# Fitting a nanobody to the charged loops of glucosamine-6-phosphate deaminase

Charged, loop-rich surfaces are awkward to bind. Water already solvates them well, so a binder must compensate for whatever it displaces. The site considered here, on a bacterial glucosamine-6-phosphate deaminase, mixes arginines and acidic residues with scattered nonpolar groups.

Target sequence: MEVIIFETPEKVFDETAARIINLIQKKRNAVLGLATGRTMEGVYQRLVAAYQAGKVDFSGVTTFNLDEYLGLDPADPRSFRAYMERHLFSRVNLNPERTFIPRSRPEDVAAECRRYEALIKEKGGIDLQLLGIGRDGHIGFNEPSSSLAARTRIKTLTDETLLDNFGTLEAPRFAITLGIGTILEAREIILLAFGEKKAEAIAWMVEGPVSASCPASALQLHPVVRVIIDEAAASRLQRKDYYLWVWRHKKQAEELSFTLASSQPGDKPEDP

Starting nanobody, 112 residues: EVQLVESGGGLVQAGGSLRLSCVASGITVEDNEIAWYRQPPGNERDWVATIQFGIPSYADSVKGRFTVSRDNAKNTLYLQMNSLEPEDTATYYCWDNDDPIWGQGTLVTVSS

Folding the sequences together gives this model.
């Protein structure tokens, strides 16, 4: 994992948005894996601003969200469809026929899960998956004890999740979520987190054992993961000085890889 | 502290009208997404109407009969309910999406 630590959440949003914009500029038909939550809002604000400034064109982009509640009207503000419309989809030139979220009211939930999986494959797989992390180390609705090889499936939500997300237990009890196995098929993963409440989960994800007790720890198995966090979320990392050292020398390391690996003028190292 | 206080509920005959109010404090109705929900007796809460960026949206079951609006000076969200039906009987809530906070609700009973 590449661990990138900034002083503020704003710099985390800037770096994440810049990497998304760069991907779209290199691949106009990029396939993005998207997430919801307050963690993502600063990223989406920057993508909207870049679109309004004429710096990025979303018309060829395809998107896949991690999850959706079962039973909600898609226009219900509590739905992740409505969330994405408010924060991104209605604010940029994304094609409405290529902004995919699991259906909230499918006739057959198992068939919808298979349809969603097949659709990701049909669109060529996810190029970049955005992730947040829960305080308990969950990603999407893959809570502790979830199989690290699971596919897209139905999940039963905890009372804590209902209270956190809806403010009441009179709320949707079930959701469809991408499994960890499905998430790990993305070509690249960016996980972002802020604040001290995330610090224990981040420390386990980066430095702890791979375990179903921390579902995000499965990201250690992926070849291309960037963990982009603020100082508060990094506060429990034991090897923080090493991660900062690696980041400071990122440009130099990329120049060496380019010089040693290629003589072709068009080849470029990864951005820092 | 964010607080939402609903009022204007009551007993009304089918075909009648009511206007509900949701007074916000700790947040502004202009800068936040605050929506109307309803909970029929023995059922889950259902979305009714939202106003976002000055643009209203409605659940299919209330389109053409209900109108959502806001008064930024009074920090108040309104729900005008016309052509009421017995199926509209519910406790009506406003809800702030950014901080999942509910009001205490106001009861609307529509008699046939």
């Amino acid at each position: 994992m590449e661990v990138i630590i900034f002083e503020t959440p704003e710099k985390v949003f800037d770096e994440t948005a810049a990497r998304i914009i760069n991907l779209i500029q290199k691949k106009r038909n990029a396939v993005l894996g998207l997430a919801t939550g307050r963690t993502m809002e600063g990223v989406y604000q920057r993508l909207v601003a870049a679109y309004q400034a004429g710096k990025v064109d979303f018309s060829g982009v395809t998107t896949f969200n991690l999850d959706e509640y079962l039973g909600l009207d898609p226009a219900d503000p509590r739905s992740f469809r409505a969330y994405m419309e408010r924060h991104l989809f209605s604010r940029v030139n994304l094609n409405p026929e290529r902004t995919f979220i699991p259906r909230s009211r499918p006739e057959d939930v198992a068939a919808e899960c298979r349809r969603y999986e097949a659709l990701i494959k049909e669109k060529g797989g996810i190029d970049l998956q955005l992730l947040g992390i829960g305080r308990d180390g969950h990603i999407g609705f893959n809570e502790p004890s979830s199989s690290l090889a699971a596919r897209t499936r139905i999940k039963t939500l905890t009372d804590e999740t209902l209270l956190d997300n809806f403010g009441t237990l009179e709320a949707p009890r079930f959701a469809i979520t991408l499994g960890i196995g499905t998430i790990l098929e993305a070509r690249e993963i960016i996980l972002l987190a802020f604040g001290e409440k995330k610090a224990e989960a981040i420390a386990w994800m980066v430095e702890g054992p791979v375990s179903a007790s921390c579902p995000a720890s499965a990201l250690q198995l992926h070849p291309v993961v960037r963990v982009i966090i603020d100082e508060a979320a990094a506060s429990r990392l034991q090897r923080k000085d090493y991660y900062l050292w690696v980041w400071r020398h990122k440009k130099q390391a990329e120049e060496l890889s380019f010089t040693l690996a290629s003589s072709q003028p068009g080849d470029k190292p990864e951005d820092p | 502290e964010v607080q939402l206080v609903e009022s204007g509920g009551g007993l009304v005959q089918a075909g009648g009208s009511l206007r509900l109010s949701c007074v916000a404090s700790g947040i502004t109705v202009e800068d936040n997404e605050i929506a109307w929900y309803r909970q029929p007796p023995g059922n889950e809460r259902d979305w009714v109407a939202t106003i976002q960026f000055g643009i209203p949206s409605y659940a299919d079951s209330v389109k053409g009969r209900f109108t959502v609006s806001r008064d930024n000076a009074k920090n108040t969200l309104y729900l005008q309910m016309n052509s009421l039906e017995p199926e509209d009987t519910a406790t009506y809530y406003c809800w702030d999406n950014d901080d999942p906070i509910w009001g205490q609700g106001t009861l609307v009973t529509v008699s046939s």

Every structure and effect below is a model's prediction, untested by experiment. Numbering is sequential along each chain, not an antibody scheme. Each candidate is built from the running best and compared with it, beginning with a nanobody that has no reliably predicted binding position.

## 1. N32->Y, E33->A, P100->I

With N32->Y and E33->A in CDR1 and P100->I in CDR3, the modelled interaction gets much stronger. A defined complex appears, in which I100 lies against target N165 and F166, a natural setting for a branched hydrocarbon. A33 only grazes target R86, and Y32 makes no persistent contact. The credit cannot be divided among the three, and all enter the running best.

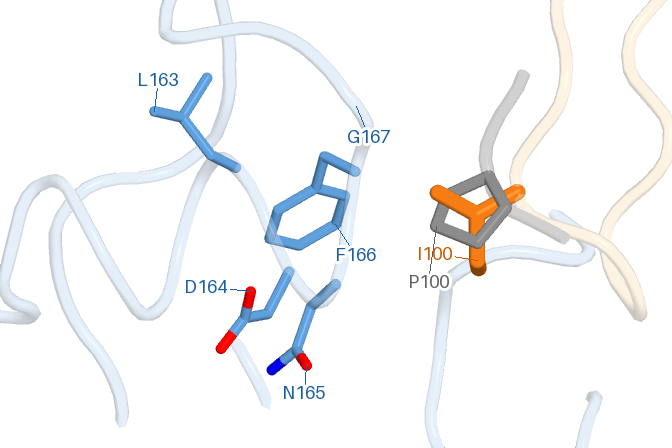
P100->I beside target L163 through G167, with the old side chain gray, the new one orange and target residues blue. Only one of the repeated predictions is pictured each time, with dashes for its possible hydrogen bonds; the text follows the consensus of the predictions, so the two can differ.

## 2. F53->N

The CDR2 substitution F53->N is predicted to be beneficial. Neither side chain touches the target consistently, so the contacts offer no explanation. Replacing an exposed hydrophobic ring with a polar amide may simply suit the loop. N53 is carried forward.

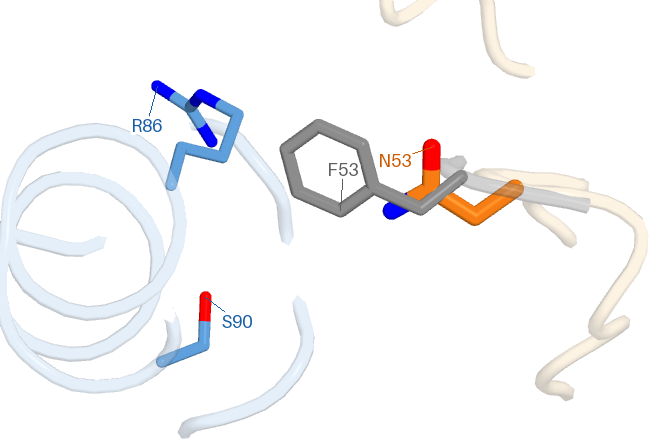
F53->N with target R86 and S90.

## 3. W95->F, N97->Q

Pairing W95->F with N97->Q in CDR3, the modelled interface improves. The tryptophan touched target R78 and F166, whereas the smaller phenylalanine rests on R78 alone. The longer amide at 97 keeps target P77 and also reaches R78. Aromatic rings generally pack well against arginine, though this pair cannot show which substitution matters. Both are kept.

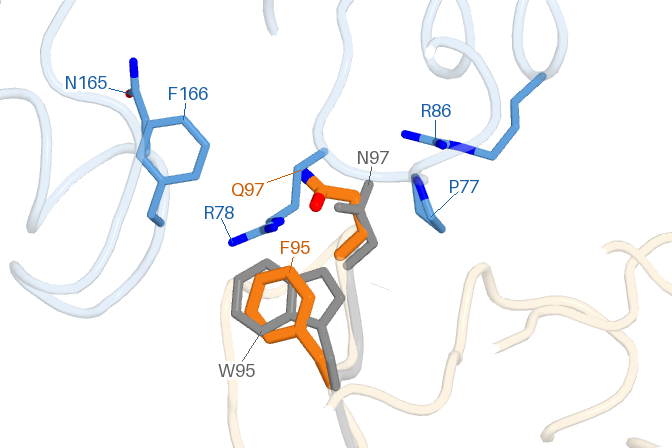
W95->F and N97->Q with target P77, R78, R86, N165 and F166.

## 4. Q52->Y, F95->T, D98->G

A candidate carrying Q52->Y in CDR2 plus F95->T and D98->G in CDR3 is predicted to bind far more weakly. It no longer settles into a reliable position. Previously, Q52 leaned on target R86, F95 covered target R78, and the main chain of D98 hydrogen-bonded to target R38. Losing the ring or loosening the loop with glycine could be responsible, as could the bulkier tyrosine. The running best stands.

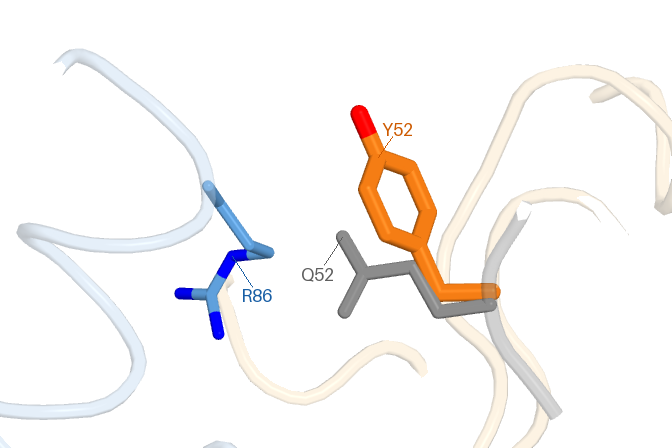
Q52->Y near target R86, with the variant superimposed on the earlier design's pose.

## 5. A33->E, Q52->Y, I100->L

The combination of A33->E, Q52->Y and I100->L is predicted to be deleterious. E33 adds contact with target P77 and a salt bridge to target R86, which Y52 also touches, as glutamine did. In the framework, R45 gains a salt bridge to target E170 while E44 loses contact with it. L100 keeps target N165 but misses F166.

Exposed salt bridges often yield little after the cost of shedding water, and these may not offset the lost nonpolar contact. Nothing is retained.

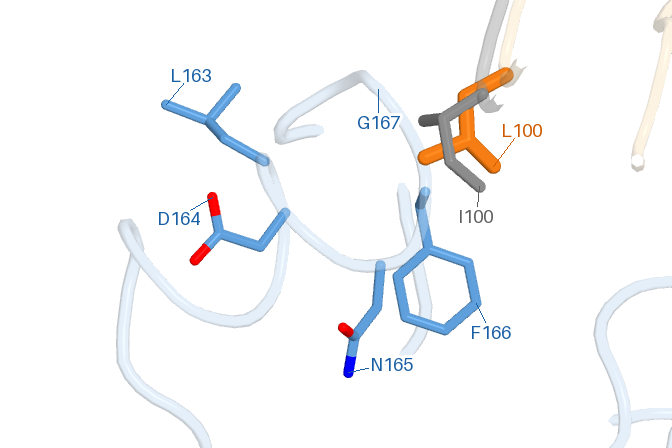
I100->L beside target L163 through G167.

## 6. F95->W, D98->E

When F95->W accompanies D98->E, the modelled interaction gets weaker. W95 spans target P77 and R78, and E98 preserves the main-chain bond to target R38. Binder Q97 leaves R78 and hydrogen-bonds to target R86, while framework Q39 and R45 pick up target E170 and T168, respectively. The added contacts do not explain the decline, and the running best is unchanged.

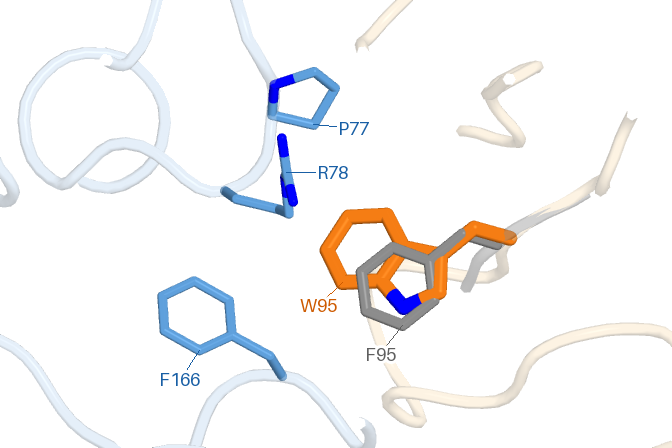
F95->W with target P77, R78 and F166.

## 7. F95->W

With F95->W alone, the modelled interface deteriorates. The larger ring again adds target P77, and binder Q97 again shifts from target R78 to R86. This suggests that tryptophan crowds its neighbor, and that the smaller ring contributed to the gain in candidate 3. F95 stays.

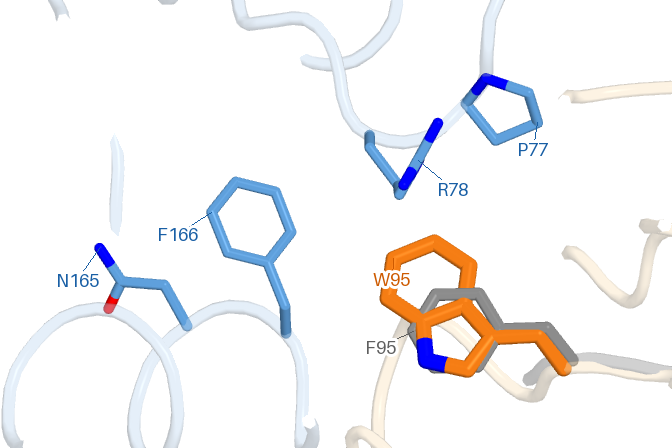
F95->W with target P77, R78, N165 and F166.

## 8. Q52->R, D98->R, I100->L

Together, Q52->R, D98->R and I100->L are predicted to be strongly deleterious. No dependable complex emerges. Positions 52 and 98 previously met target R86 and R38, so the new arginines would face like charges. Repulsion is plausible, although the simultaneous leucine substitution prevents a firm assignment. The candidate is set aside.

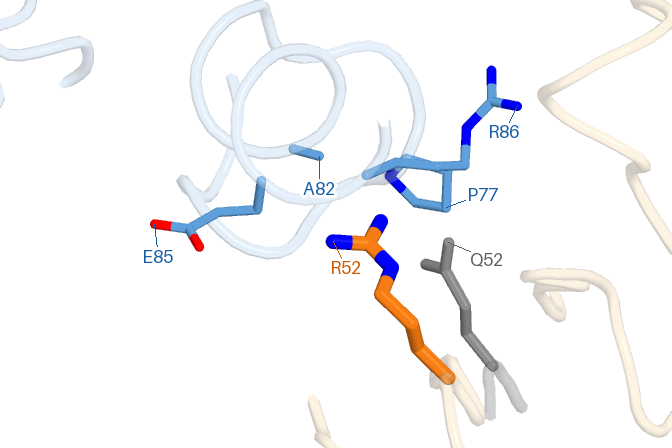
Q52->R with target P77, A82, E85 and R86.

## 9. Q97->N

Shortening the amide with Q97->N is predicted to be neutral. Asparagine retains the contacts with target P77 and R78 and adds a hydrogen bond to the P77 backbone. Either amide appears to fit, and the extra bond brings no clear advantage. The running best keeps Q97.

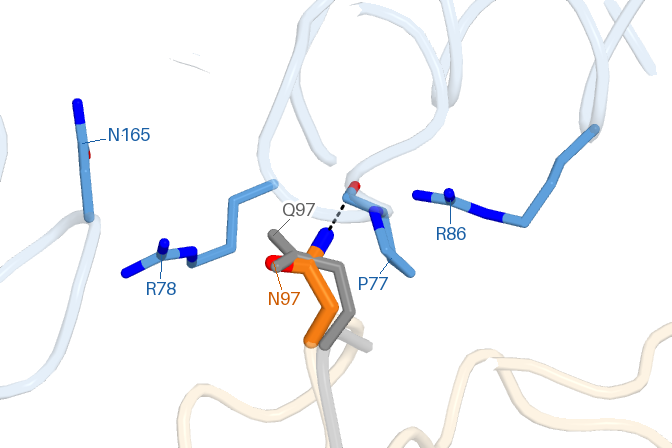
Q97->N with target P77, R78, R86 and N165.

## 10. A33->I, Q97->N

Combining A33->I with Q97->N gives a nanobody that is predicted to bind more tightly. Alanine touched only target R86, while isoleucine also reaches target P77. N97 bonds to the P77 backbone but no longer touches target R78, which gains a hydrogen bond from framework Y37. Binder Q39 and R45 also settle against target E170 and T168, respectively.

Because Q97->N alone made little difference, isoleucine is the likely source of the gain, perhaps by filling space between the proline ring and the arginine's hydrocarbon stem. Both substitutions join the running best.

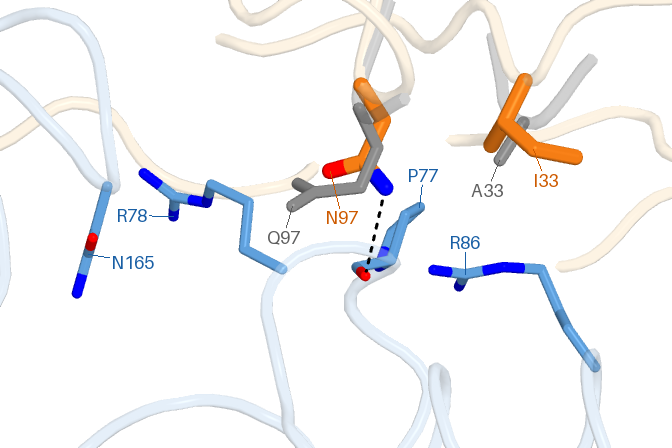
A33->I and Q97->N with target P77, R78, R86 and N165.

## 11. F95->I

After F95->I, the modelled interaction gets far weaker. The packing on target R78 gives way to an uncertain placement of the whole nanobody. Hydrophobicity alone seems insufficient here: phenylalanine and tryptophan both support a defined complex, whereas isoleucine and the threonine-containing candidate do not. A flat aromatic face is probably what R78 needs, and F95 remains.

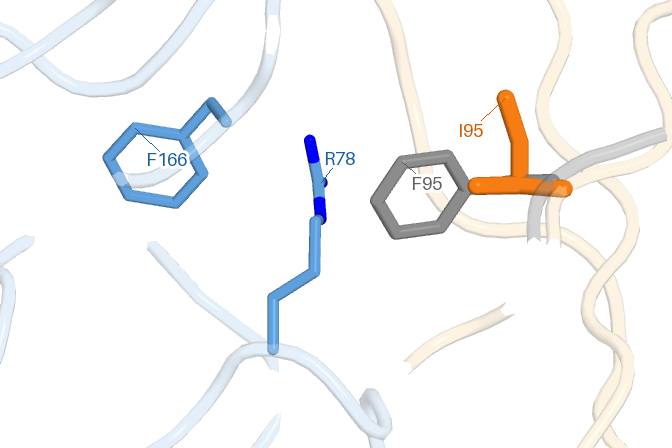
F95->I near target R78 and F166, with the variant overlaid on the earlier design's pose.

## 12. N97->I, I100->E

The CDR3 pair N97->I and I100->E is predicted to be deleterious. I97 still touches target P77, but its side chain cannot hydrogen-bond. E100 loses target F166 and merely brushes D164, N165 and G167, plausibly because a carboxylate suits neither the ring nor the nearby acid. Binder I33 also loses P77. Framework Q39 gains a hydrogen bond to target E170, but E44 and R45 lose their contacts there. Neither substitution is kept.

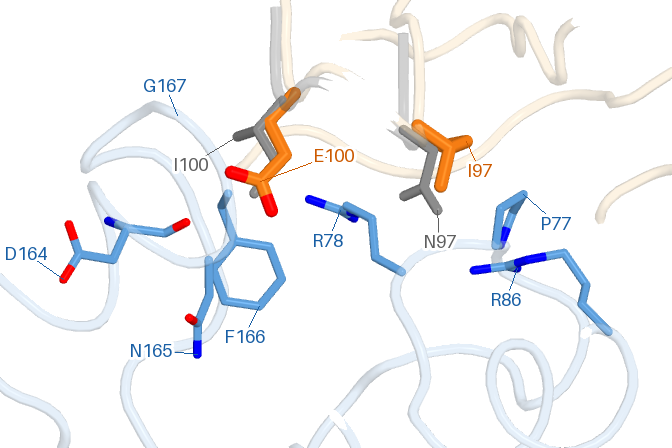
N97->I and I100->E with target P77, R78, R86 and D164 through G167.

## 13. I33->W, I100->Y

With I33->W and I100->Y, the nanobody is predicted to bind more weakly. W33 extends beyond target P77 and R86 to A82 and Y83, and binder D98 gains a salt bridge to R86. However, Y100 keeps target N165 without F166, and the bond from binder Y37 to target R78 disappears. At target E170, binder Q39 trades packing for a hydrogen bond and E44 loses contact. The bulky rings may shift the nanobody out of its fit. Both isoleucines stay.

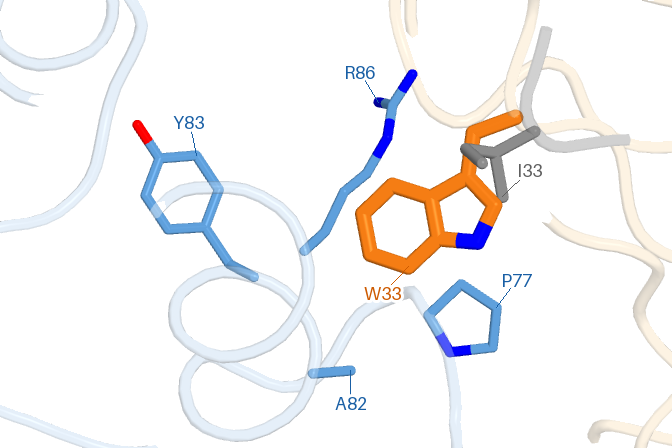
I33->W with target P77, A82, Y83 and R86.

## 14. Q52->A, D99->Q

On introducing Q52->A in CDR2 and D99->Q in CDR3, the modelled interface deteriorates sharply. The binding position becomes uncertain. Alanine removes most of the side chain that lay against target R86. D99 had no lasting target contact, but might shape the loop or supply helpful negative charge. These possibilities cannot be separated, and the running best holds.

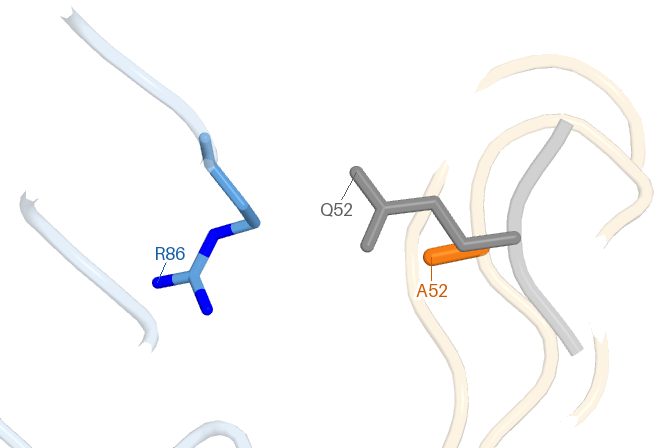
Q52->A near target R86, with the variant placed on the earlier design's pose.

## What this target wants

Candidate 10 is the best overall, with a confidently modelled interface and far stronger predicted binding than the start. Its net substitutions are N32->Y, E33->I, F53->N, W95->F and P100->I.

Final sequence: EVQLVESGGGLVQAGGSLRLSCVASGITVEDYIIAWYRQPPGNERDWVATIQNGIPSYADSVKGRFTVSRDNAKNTLYLQMNSLEPEDTATYYCFDNDDIIWGQGTLVTVSS

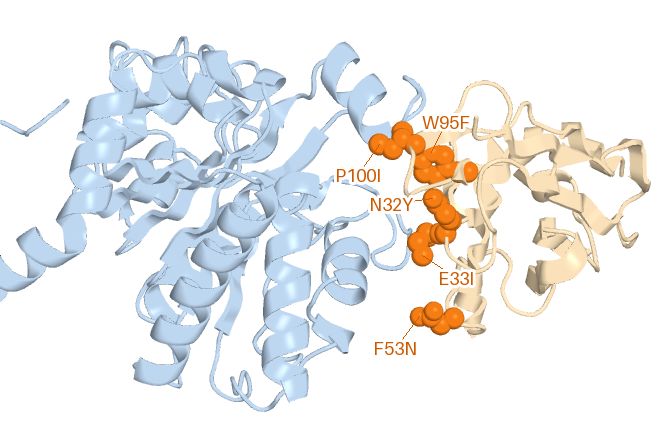
The final complex, with the target pale blue, the binder pale orange and side chains that differ from the start as orange spheres.

The predictions favor moderately sized nonpolar groups at three binder positions: phenylalanine at 95 against target R78, isoleucine at 33 against P77 and R86, and isoleucine at 100 against N165 and F166. The evidence at 100 is less direct, since it never changed alone. An amide suits 97, and asparagine is preferred to phenylalanine at 53. Binder Q52, D98 and D99 are best left in place, although their individual roles remain unresolved.

The unchanged framework also carries much of the modelled interface. Binder Y37 and W47 engage the target loop between D73 and R78, while Q39, E44, R45 and W102 meet the stretch from F166 to A171.

The predictions argue against losing or enlarging the ring at 95. More tentatively, they disfavor positive charge facing the target's arginines, and substitutions at 100 that give up F166. Here, a close fit appears to matter more than extra bulk or added salt bridges.